# Swapping residues in a minibinder against a DNA endonuclease

The target is a DNA endonuclease: MRKLTRSQMTALKLKLMKSPGAKCPLCDKPFHSVESRDVVVDHDHNSGQIRGILCRGCNGAEGKIANAAGRWAGLGMDYEKIVPWLERLVKYLKQQPMDYIYPTHLTEEEKKKAAGDKRKRAAQAKARARQLKIKEQRNA

The starting minibinder is: MENFETASNRLSDEEFLEFLASLTPEEQEELDRKLMAYERGEAPVSDEEDYFYELIKAWERRR

Backbone model:
Amino acid sequence: MRKLTRSQMTALKLKLMKSPGAKCPLCDKPFHSVESRDVVVDHDHNSGQIRGILCRGCNGAEGKIANAAGRWAGLGMDYEKIVPWLERLVKYLKQQPMDYIYPTHLTEEEKKKAAGDKRKRAAQAKARARQLKIKEQRNA
Amino acid sequence: MENFETASNRLSDEEFLEFLASLTPEEQEELDRKLMAYERGEAPVSDEEDYFYELIKAWERRR
Repeated sequence: MRKLTRSQMTALKLKLMKSPGAKCPLCDKPFHSVESRDVVVDHDHNSGQIRGILCRGCNGAEGKIANAAGRWAGLGMDYEKIVPWLERLVKYLKQQPMDYIYPTHLTEEEKKKAAGDKRKRAAQAKARARQLKIKEQRNA
Repeated sequence: MENFETASNRLSDEEFLEFLASLTPEEQEELDRKLMAYERGEAPVSDEEDYFYELIKAWERRR
């Protein structure tokens, strides 16, 4: 395996960005629409091997997803465990949900009413607090 | 600017790395300056590609 110098890595990044049809493999954003500083060379932290280039946002998102799975699903930071778990997660999310609605779920109308009621109560509390201050000043 | 063929993209990745390894210290230093300017937003990408074009042509003639 060939270890790249920093200059060689940067030159390779730019070549890959300029390739016909080059796009981020995760979000499909074409690299010709992205500034060079927002394209990141991604590598396997265990082997050191370069995987390719990603947009900065997708590179960051991948790291956060792997970390969350490793810590909260108890997998550790071990991609041999994380990758199969992610494959199962995608399959799970694609399946048809059950025909039951969660008990605290609100319809769009219920959400609008709750938000409006909250704004009314906040405005009323603010008005009441101001009137209380005025009354206290008069009695002093 | 569309993604289109450049002199560097006519080469495979392995050929491109062989080309980069063939650079003299002076050529490497000039390449480093151009890459740094581009990464800082101080130069357009076309300046870098013009430089690669001539170097790749010379390398291809002697390999």

Nothing here is measured in a lab; every structure and outcome is a computed prediction.

## Design 1: N9D and E18D

The binder's Asn9 (helix 1) and Glu18 (helix 2) both become aspartate. Neither has assignable contacts, because the starting binder, our baseline, cannot be placed reliably on the target.

Relative to the baseline, this design is predicted to bind about the same. Asp9 grazes target Lys15, Lys18, Ser19 and Pro20, and Asp18 forms a salt bridge with target Arg2. An attractive charge pair need not improve a design, and neither swap is kept.

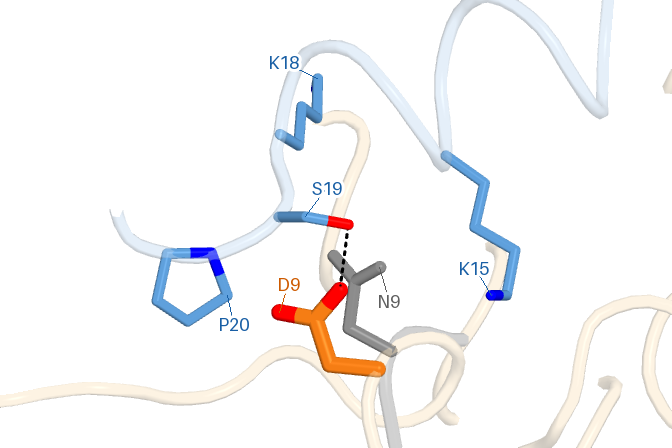
N9D beside target Lys15, Lys18, Ser19 and Pro20, with the old side chain gray, the new one orange and target residues blue. Here and below, any dashes link polar atoms that lie close in one sampled model; a bond that most other predictions lack is treated as absent in the text.

## Design 2: L17D

Leu17 in binder helix 2, also without defined contacts, becomes aspartate.

The modelled complex holds together less tightly than the baseline, so leucine stays. The binder's placement remains uncertain, leaving no contacts to explain the loss. Aspartate may be costly because it is charged and forms helices less readily than leucine.

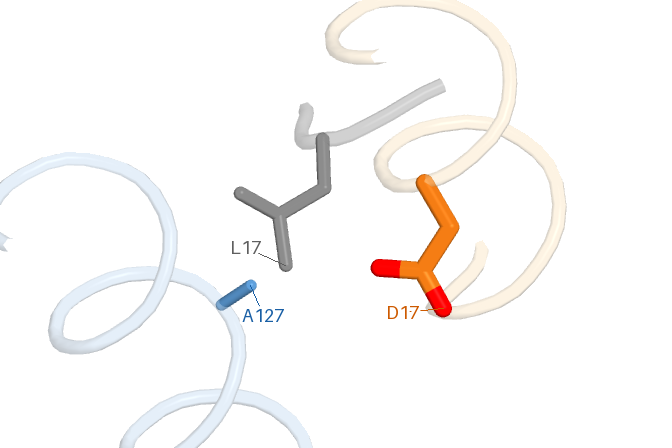
L17D with target Ala127, the old binder superimposed on the new pose.

## Design 3: F4E and E14K

The binder's Phe4 (helix 1) trades its ring for an acid, and Glu14 (helix 2) reverses charge. Neither has a known partner in the baseline.

These swaps leave predicted binding roughly where it was and are dropped. The variant has no dependable placement either, so the tie says little about what these positions need.

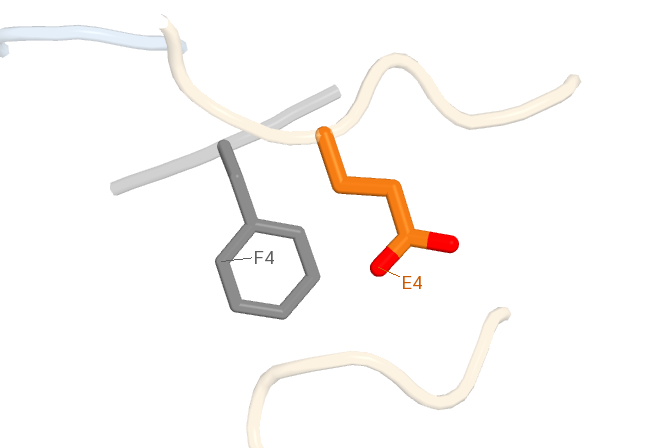
F4E, with no target residue near enough to draw.

## Design 4: E48I

Glu48 in binder helix 4, whose contacts are likewise undefined, becomes the branched, nonpolar isoleucine.

Relative to the baseline, E48I is expected to bind better, and it becomes the new baseline. The binder now has a defined placement, with Ile48 lightly brushing target Thr10 and Leu14. With so little contact, the benefit may come largely from removing a charge that would be costly to shield from water beside the target's leucine.

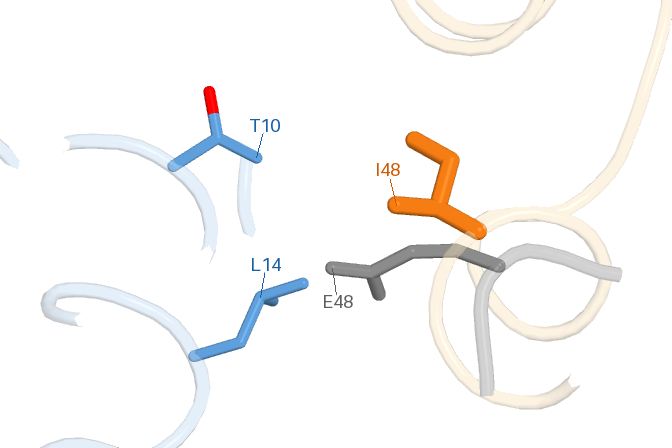
E48I near target Thr10 and Leu14, the old binder superimposed on the new pose.

## Design 5: Q28S and L31W

Both swaps fall in binder helix 3. Gln28 rests against target Thr5 and Ser7, with a hydrogen bond to the first and a backbone hydrogen bond to the second. Leu31 also leans on that serine.

The computed complex is far weaker than the baseline, and the pair is discarded. No reliable placement survives. Serine may be too short to reach glutamine's partners, or tryptophan too bulky for leucine's space.

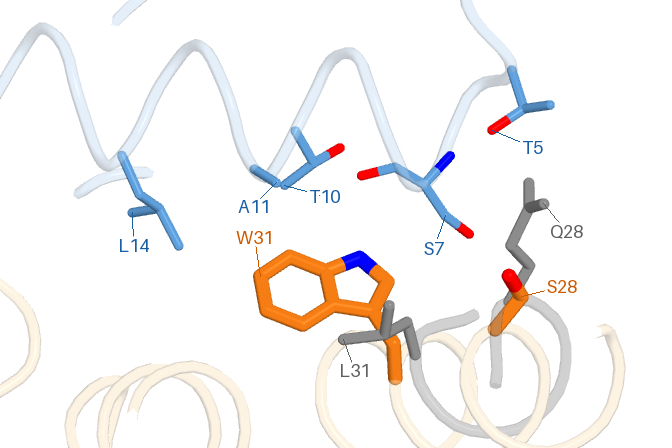
L31W and Q28S with target Thr5, Ser7, Thr10, Ala11 and Leu14.

## Design 6: N9Y and F16I

The binder's Asn9 hydrogen-bonds to the backbone of target Lys18, while Phe16 in helix 2 lies across target Ala11, Leu12 and Lys15. They become tyrosine and isoleucine.

Together the swaps shift predicted binding sharply for the worse, so the baseline stands. The binder loses its defined position. Isoleucine probably cannot cover the target helix as a flat ring does, although losing the asparagine's bond could also matter.

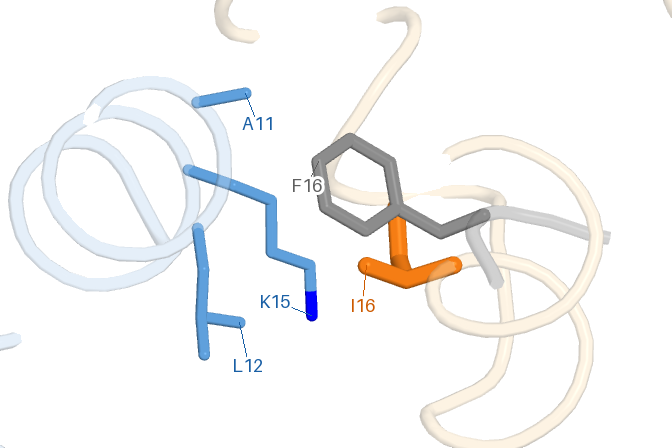
F16I facing target Ala11, Leu12 and Lys15.

## Design 7: L20V and Y38Q

Leu20 in binder helix 2 sits against target Gln8 and shares a backbone hydrogen bond with it. Tyr38 in helix 3 hydrogen-bonds to target Glu35 and to the backbone of target Ser36 and Arg37, resting on both.

Relative to the baseline, L20V with Y38Q is predicted to bind worse and is set aside. Val20 retains both of leucine's interactions, whereas Gln38 makes no lasting contact. Losing tyrosine's hold on the target loop is the likelier cause, though the swaps are not tested separately.

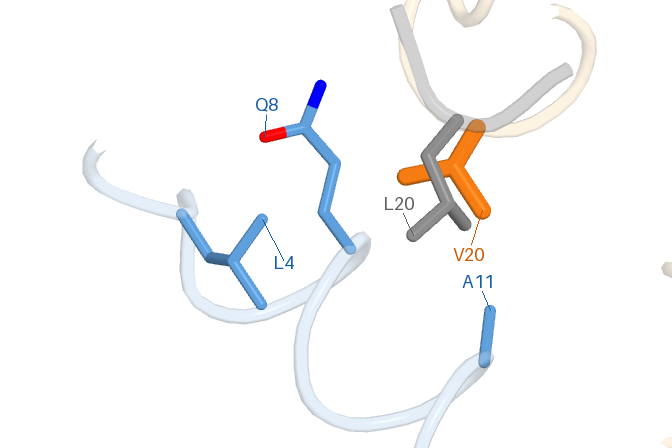
L20V with target Leu4, Gln8 and Ala11.

## Design 8: L35V

Leu35 in binder helix 3, which contacts target Arg6, shrinks to valine.

The modelled complex is about as tight as the baseline, which stays unchanged. Val35 settles against target Ser7 and Thr10, and binder Leu11 gains a backbone hydrogen bond with target Lys15. Binder Gln28 exchanges its packing and backbone bond for hydrogen bonds to target Ser7 and Gln8. Gains and losses appear to cancel.

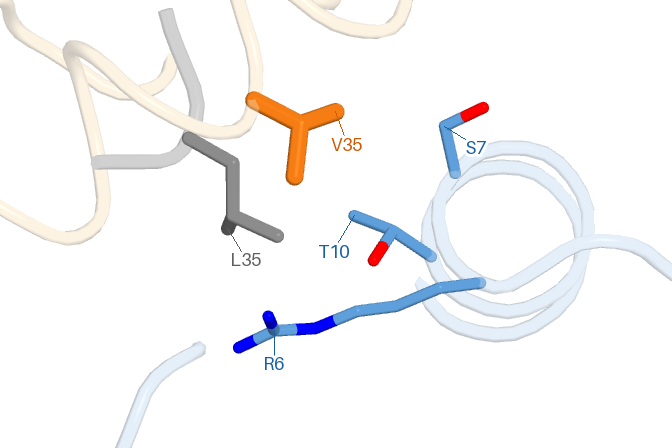
L35V among target Arg6, Ser7 and Thr10.

## Design 9: E5R and L35F

Glu5 in binder helix 1, lying against target Lys18, becomes arginine. Leu35, against target Arg6, becomes phenylalanine.

Placed in the baseline, the pair shifts computed binding unfavorably and is not retained. Arg5 still meets target Lys18, but Phe35 only skims target Thr10. Two positive charges side by side could be responsible, as could a ring that fits poorly where leucine and valine are both accommodated.

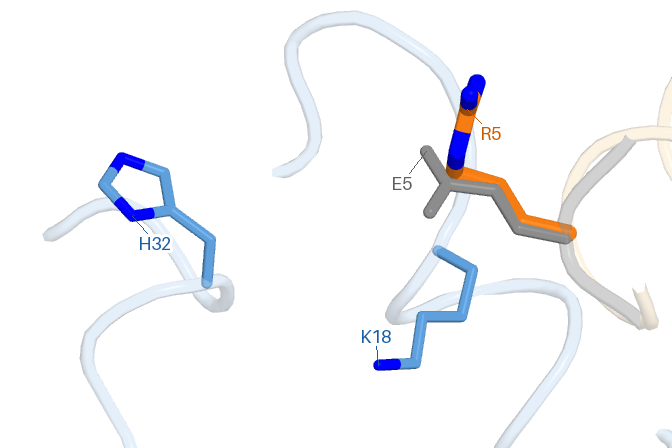
E5R with target Lys18 and His32.

## Design 10: E5I and Q28E

Binder Glu5, the neighbor of target Lys18, now becomes isoleucine. Gln28, bonded to target Thr5 and Ser7, becomes glutamate.

Relative to the baseline, this design is expected to bind much the same, so neither swap is adopted. Ile5 contacts target Leu14 and Lys18, and Glu28 hydrogen-bonds to target Thr5 and Ser7. Binder Phe4 gives up target Leu14 and Lys15 for Ala11, and binder Asn9 loses its hydrogen bond. Glutamate is plausibly tolerated because it has glutamine's reach and accepts bonds from hydroxyl groups.

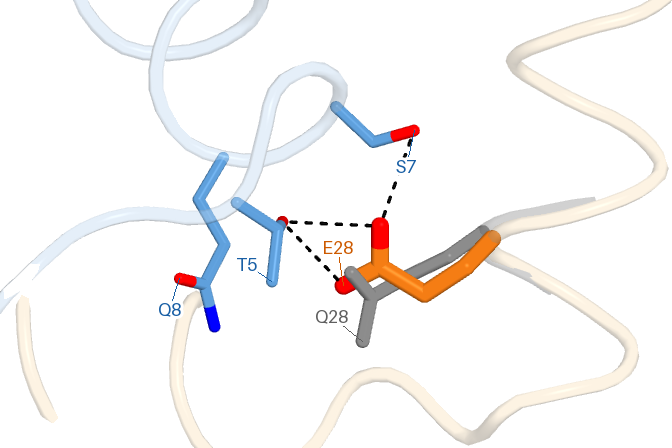
Q28E beside target Thr5, Ser7 and Gln8.

## Design 11: L17E and D32Y

Binder Leu17, in faint contact with target Arg2, becomes glutamate. Asp32 in helix 3, which hydrogen-bonds to target Ser7, becomes tyrosine.

The predicted complex is much less tight than the baseline, and both swaps are dropped. The binder has no trustworthy placement. An acid at position 17 again accompanies a loss, suggesting a preference for nonpolar residues there, but the bulky tyrosine may share the blame.

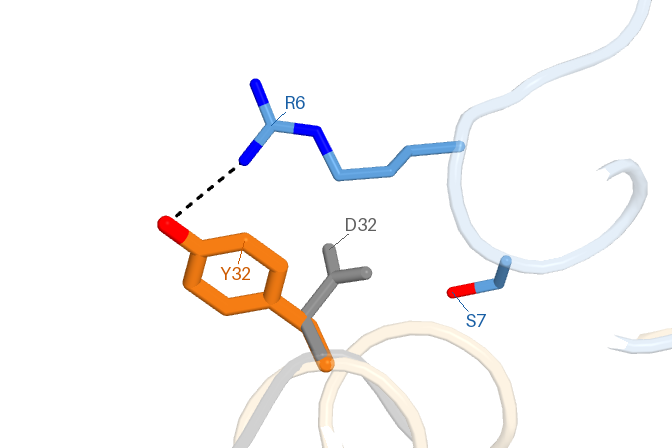
D32Y next to target Arg6 and Ser7.

## Design 12: F4E and A21E

Glutamate replaces two binder residues: Phe4, which spans target Leu14, Lys15 and Lys18, and Ala21 in helix 2, which just reaches target Arg2 and Gln8.

The swaps shift modelled binding unfavorably, leaving the baseline in place. The placement becomes uncertain. Although lysine ends in a positive charge, its long hydrocarbon stem can support a ring, so an acid may be a poor substitute for Phe4. The share due to A21E is unknown.

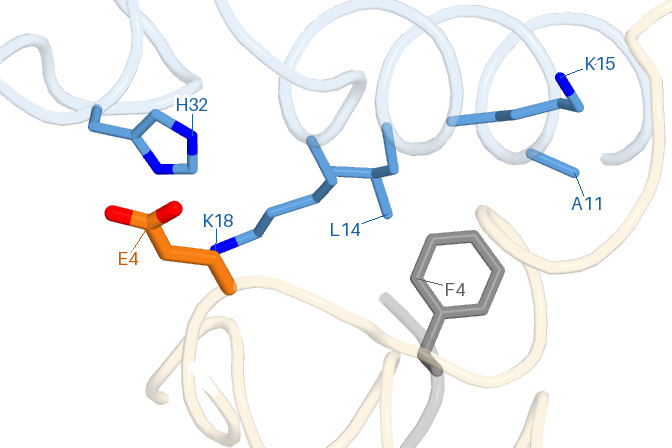
F4E with target Ala11, Leu14, Lys15 and Lys18, the variant superimposed on the earlier pose.

## Design 13: L20F and D32E

Two binder side chains grow. Leu20, against target Gln8, becomes aromatic, and Asp32, bonded to target Ser7, lengthens by one carbon.

Relative to the baseline, the pair is predicted to bind far worse and is rejected. With no settled placement, new contacts cannot be read. Crowding near the start of the target helix is plausible from either swap, as even a change that conserves charge alters reach.

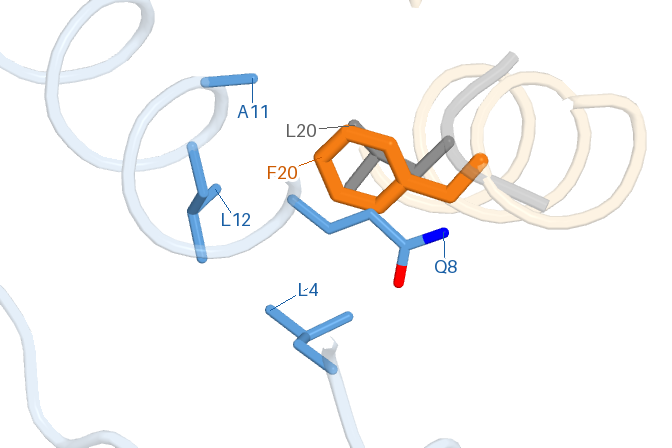
L20F with target Leu4, Gln8, Ala11 and Leu12.

## Design 14: D32Q and L35V

In binder helix 3, Asp32, the partner of target Ser7, becomes glutamine, and Leu35, against target Arg6, becomes valine.

The computed complex is tighter than the baseline, so both swaps join E48I in a new baseline. Gln32 only grazes target Arg6 and Ser7, and Val35 brushes target Thr10. Since L35V alone is neutral, the gain seems to need D32Q, at least alongside valine. These sparse contacts do not explain it.

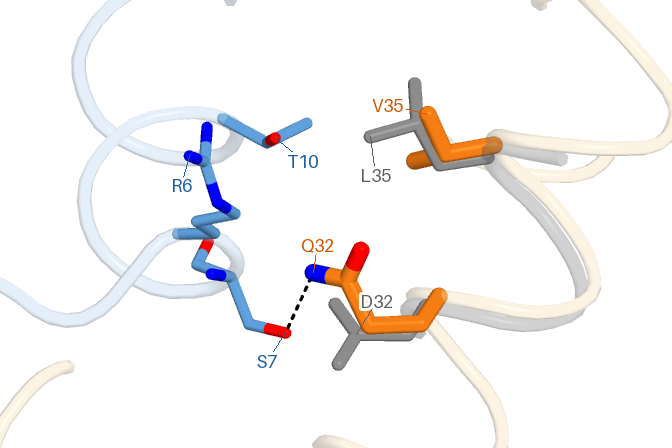
D32Q and L35V near target Arg6, Ser7 and Thr10.

## Design 15: Q32L and I56L

Leucine replaces binder Gln32, at the fringe of target Arg6 and Ser7, and binder Ile56 in helix 4, which has no consistent target contact.

The two swaps cause a large unfavorable shift in predicted binding and are discarded. Leu32 rests against target Arg6, while Leu56 still lacks a regular partner. Added contact is therefore no guarantee of improvement. Position 32 may need a polar group, or I56L may disturb the binder's own packing.

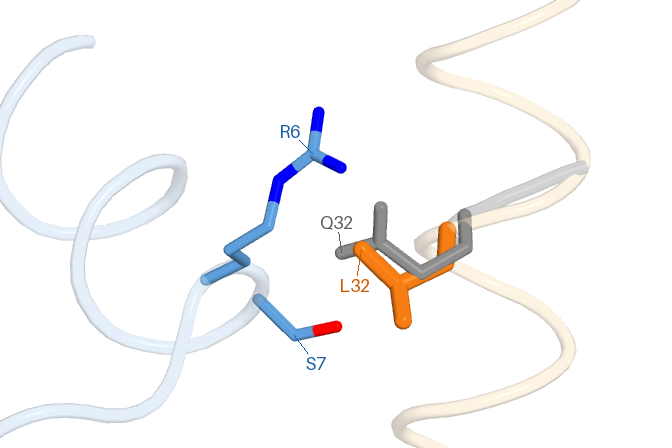
Q32L beside target Arg6 and Ser7.

## Design 16: Q32D and F52L

Binder Gln32, lightly touching target Arg6 and Ser7, returns to aspartate. Phe52 in helix 4, which covers target Thr10, Ala11 and Leu14, becomes leucine.

Relative to the baseline, this design is expected to bind better, and it takes over as baseline. Asp32 regains its hydrogen bond to target Ser7, and Leu52 sits on target Ala11. Binder Phe4 adds contact with target Lys18, while target Lys15 gains a backbone hydrogen bond with binder Leu11 and a salt bridge with binder Asp13. Binder Gln28 loses its packing against target Thr5 and Ser7, along with its backbone bond.

Only F52L separates this sequence from design 8, which merely tied an earlier baseline, so leucine likely earns the credit. Its smaller size may let the binder seat more closely.

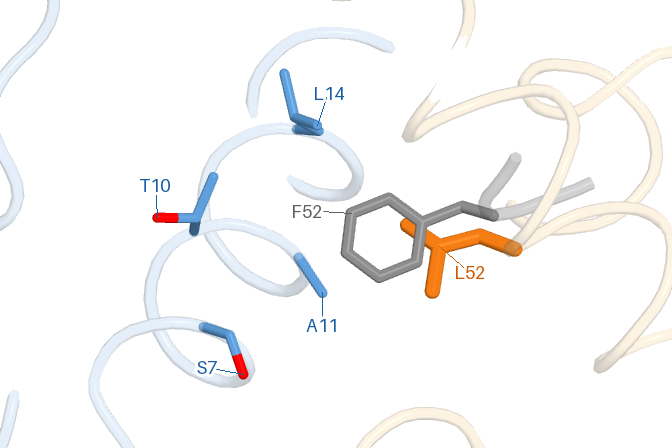
F52L facing target Ser7, Thr10, Ala11 and Leu14.

## Design 17: F4G and L20Y

Binder Phe4, lying over target Leu14, Lys15 and Lys18, becomes glycine. Leu20, against target Gln8, becomes tyrosine.

The modelled complex is far weaker than the baseline, so neither swap stays. The binder can no longer be positioned reliably. Glycine removes the ring and may loosen helix 1, while tyrosine could crowd position 20, as suspected for phenylalanine.

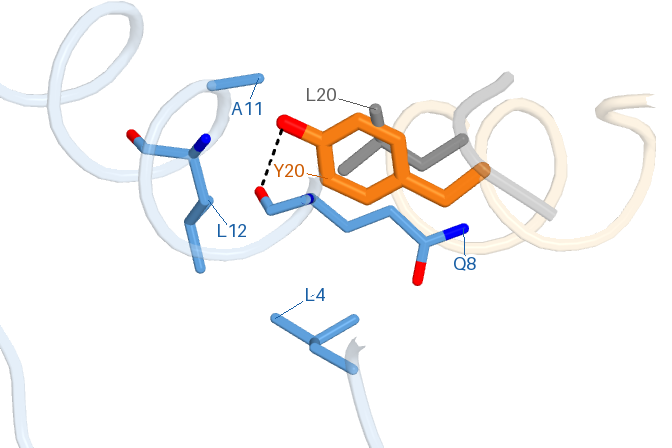
L20Y with target Leu4, Gln8, Ala11 and Leu12.

## Design 18: F16Q and E39G

Binder Phe16, covering target Ala11, Leu12 and Lys15, becomes glutamine. Glu39 in helix 3, salt-bridged to target Arg6, becomes glycine.

Placed in the baseline, these swaps greatly weaken predicted binding and are dropped. No dependable placement emerges. Losing either the nonpolar cover or the charge pair could account for this, though the similar fate of design 6 casts suspicion on removing Phe16.

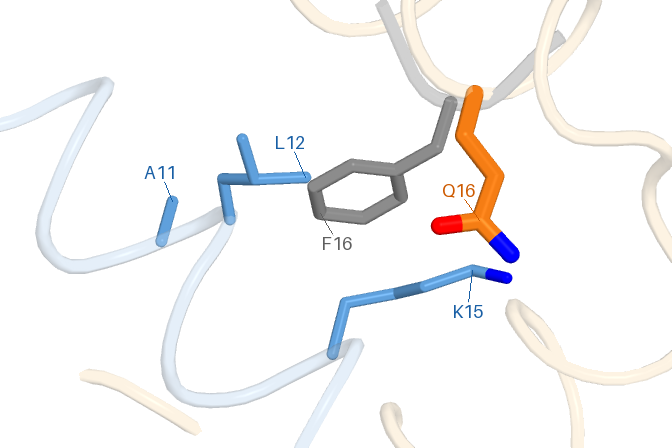
F16Q with target Ala11, Leu12 and Lys15, the variant superimposed on the earlier pose.

## L35V, E48I and F52L together

Design 16 is the best overall, with a confidently modelled interface and far better predicted binding than the start.

Its sequence is: MENFETASNRLSDEEFLEFLASLTPEEQEELDRKVMAYERGEAPVSDIEDYLYELIKAWERRR

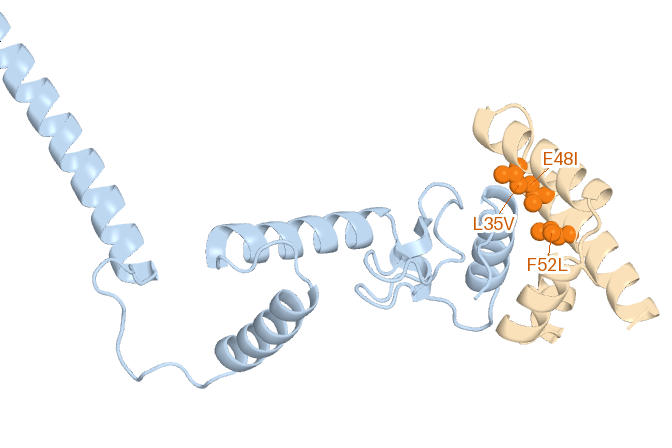
The whole final complex, with the target pale blue, the binder pale orange and the L35V, E48I and F52L side chains as orange spheres.

## What this target wants from a binder

The predictions favor nonpolar cover along the target helix from Ala11 to Lys18. Rings at binder positions 4 and 16 supply much of it, helped by Leu17 against target Leu4 and Leu12, and by Val45 and Ile48 against target Leu14. Isoleucine is preferred to glutamate at binder position 48, and leucine to phenylalanine at 52. Aliphatic side chains also suit binder positions 20, 31 and 35, around target Ser7, Gln8 and Thr10.

Polar partners surround this patch. Binder Gln28 hydrogen-bonds to target Thr5, Ser7 and Gln8, and glutamate appears tolerable in its place. Binder position 32 accommodates aspartate or glutamine. The binder's Asp13, Glu39 and Glu49 pair with target Lys15, Arg6 and Lys18, respectively.

The predictions disfavor acids at binder position 17, aromatic bulk at 20, 31, 32 or 35, and removal of the rings at 4, 16 or 38. Most of these warnings rest on paired swaps, so they are less certain for any single position.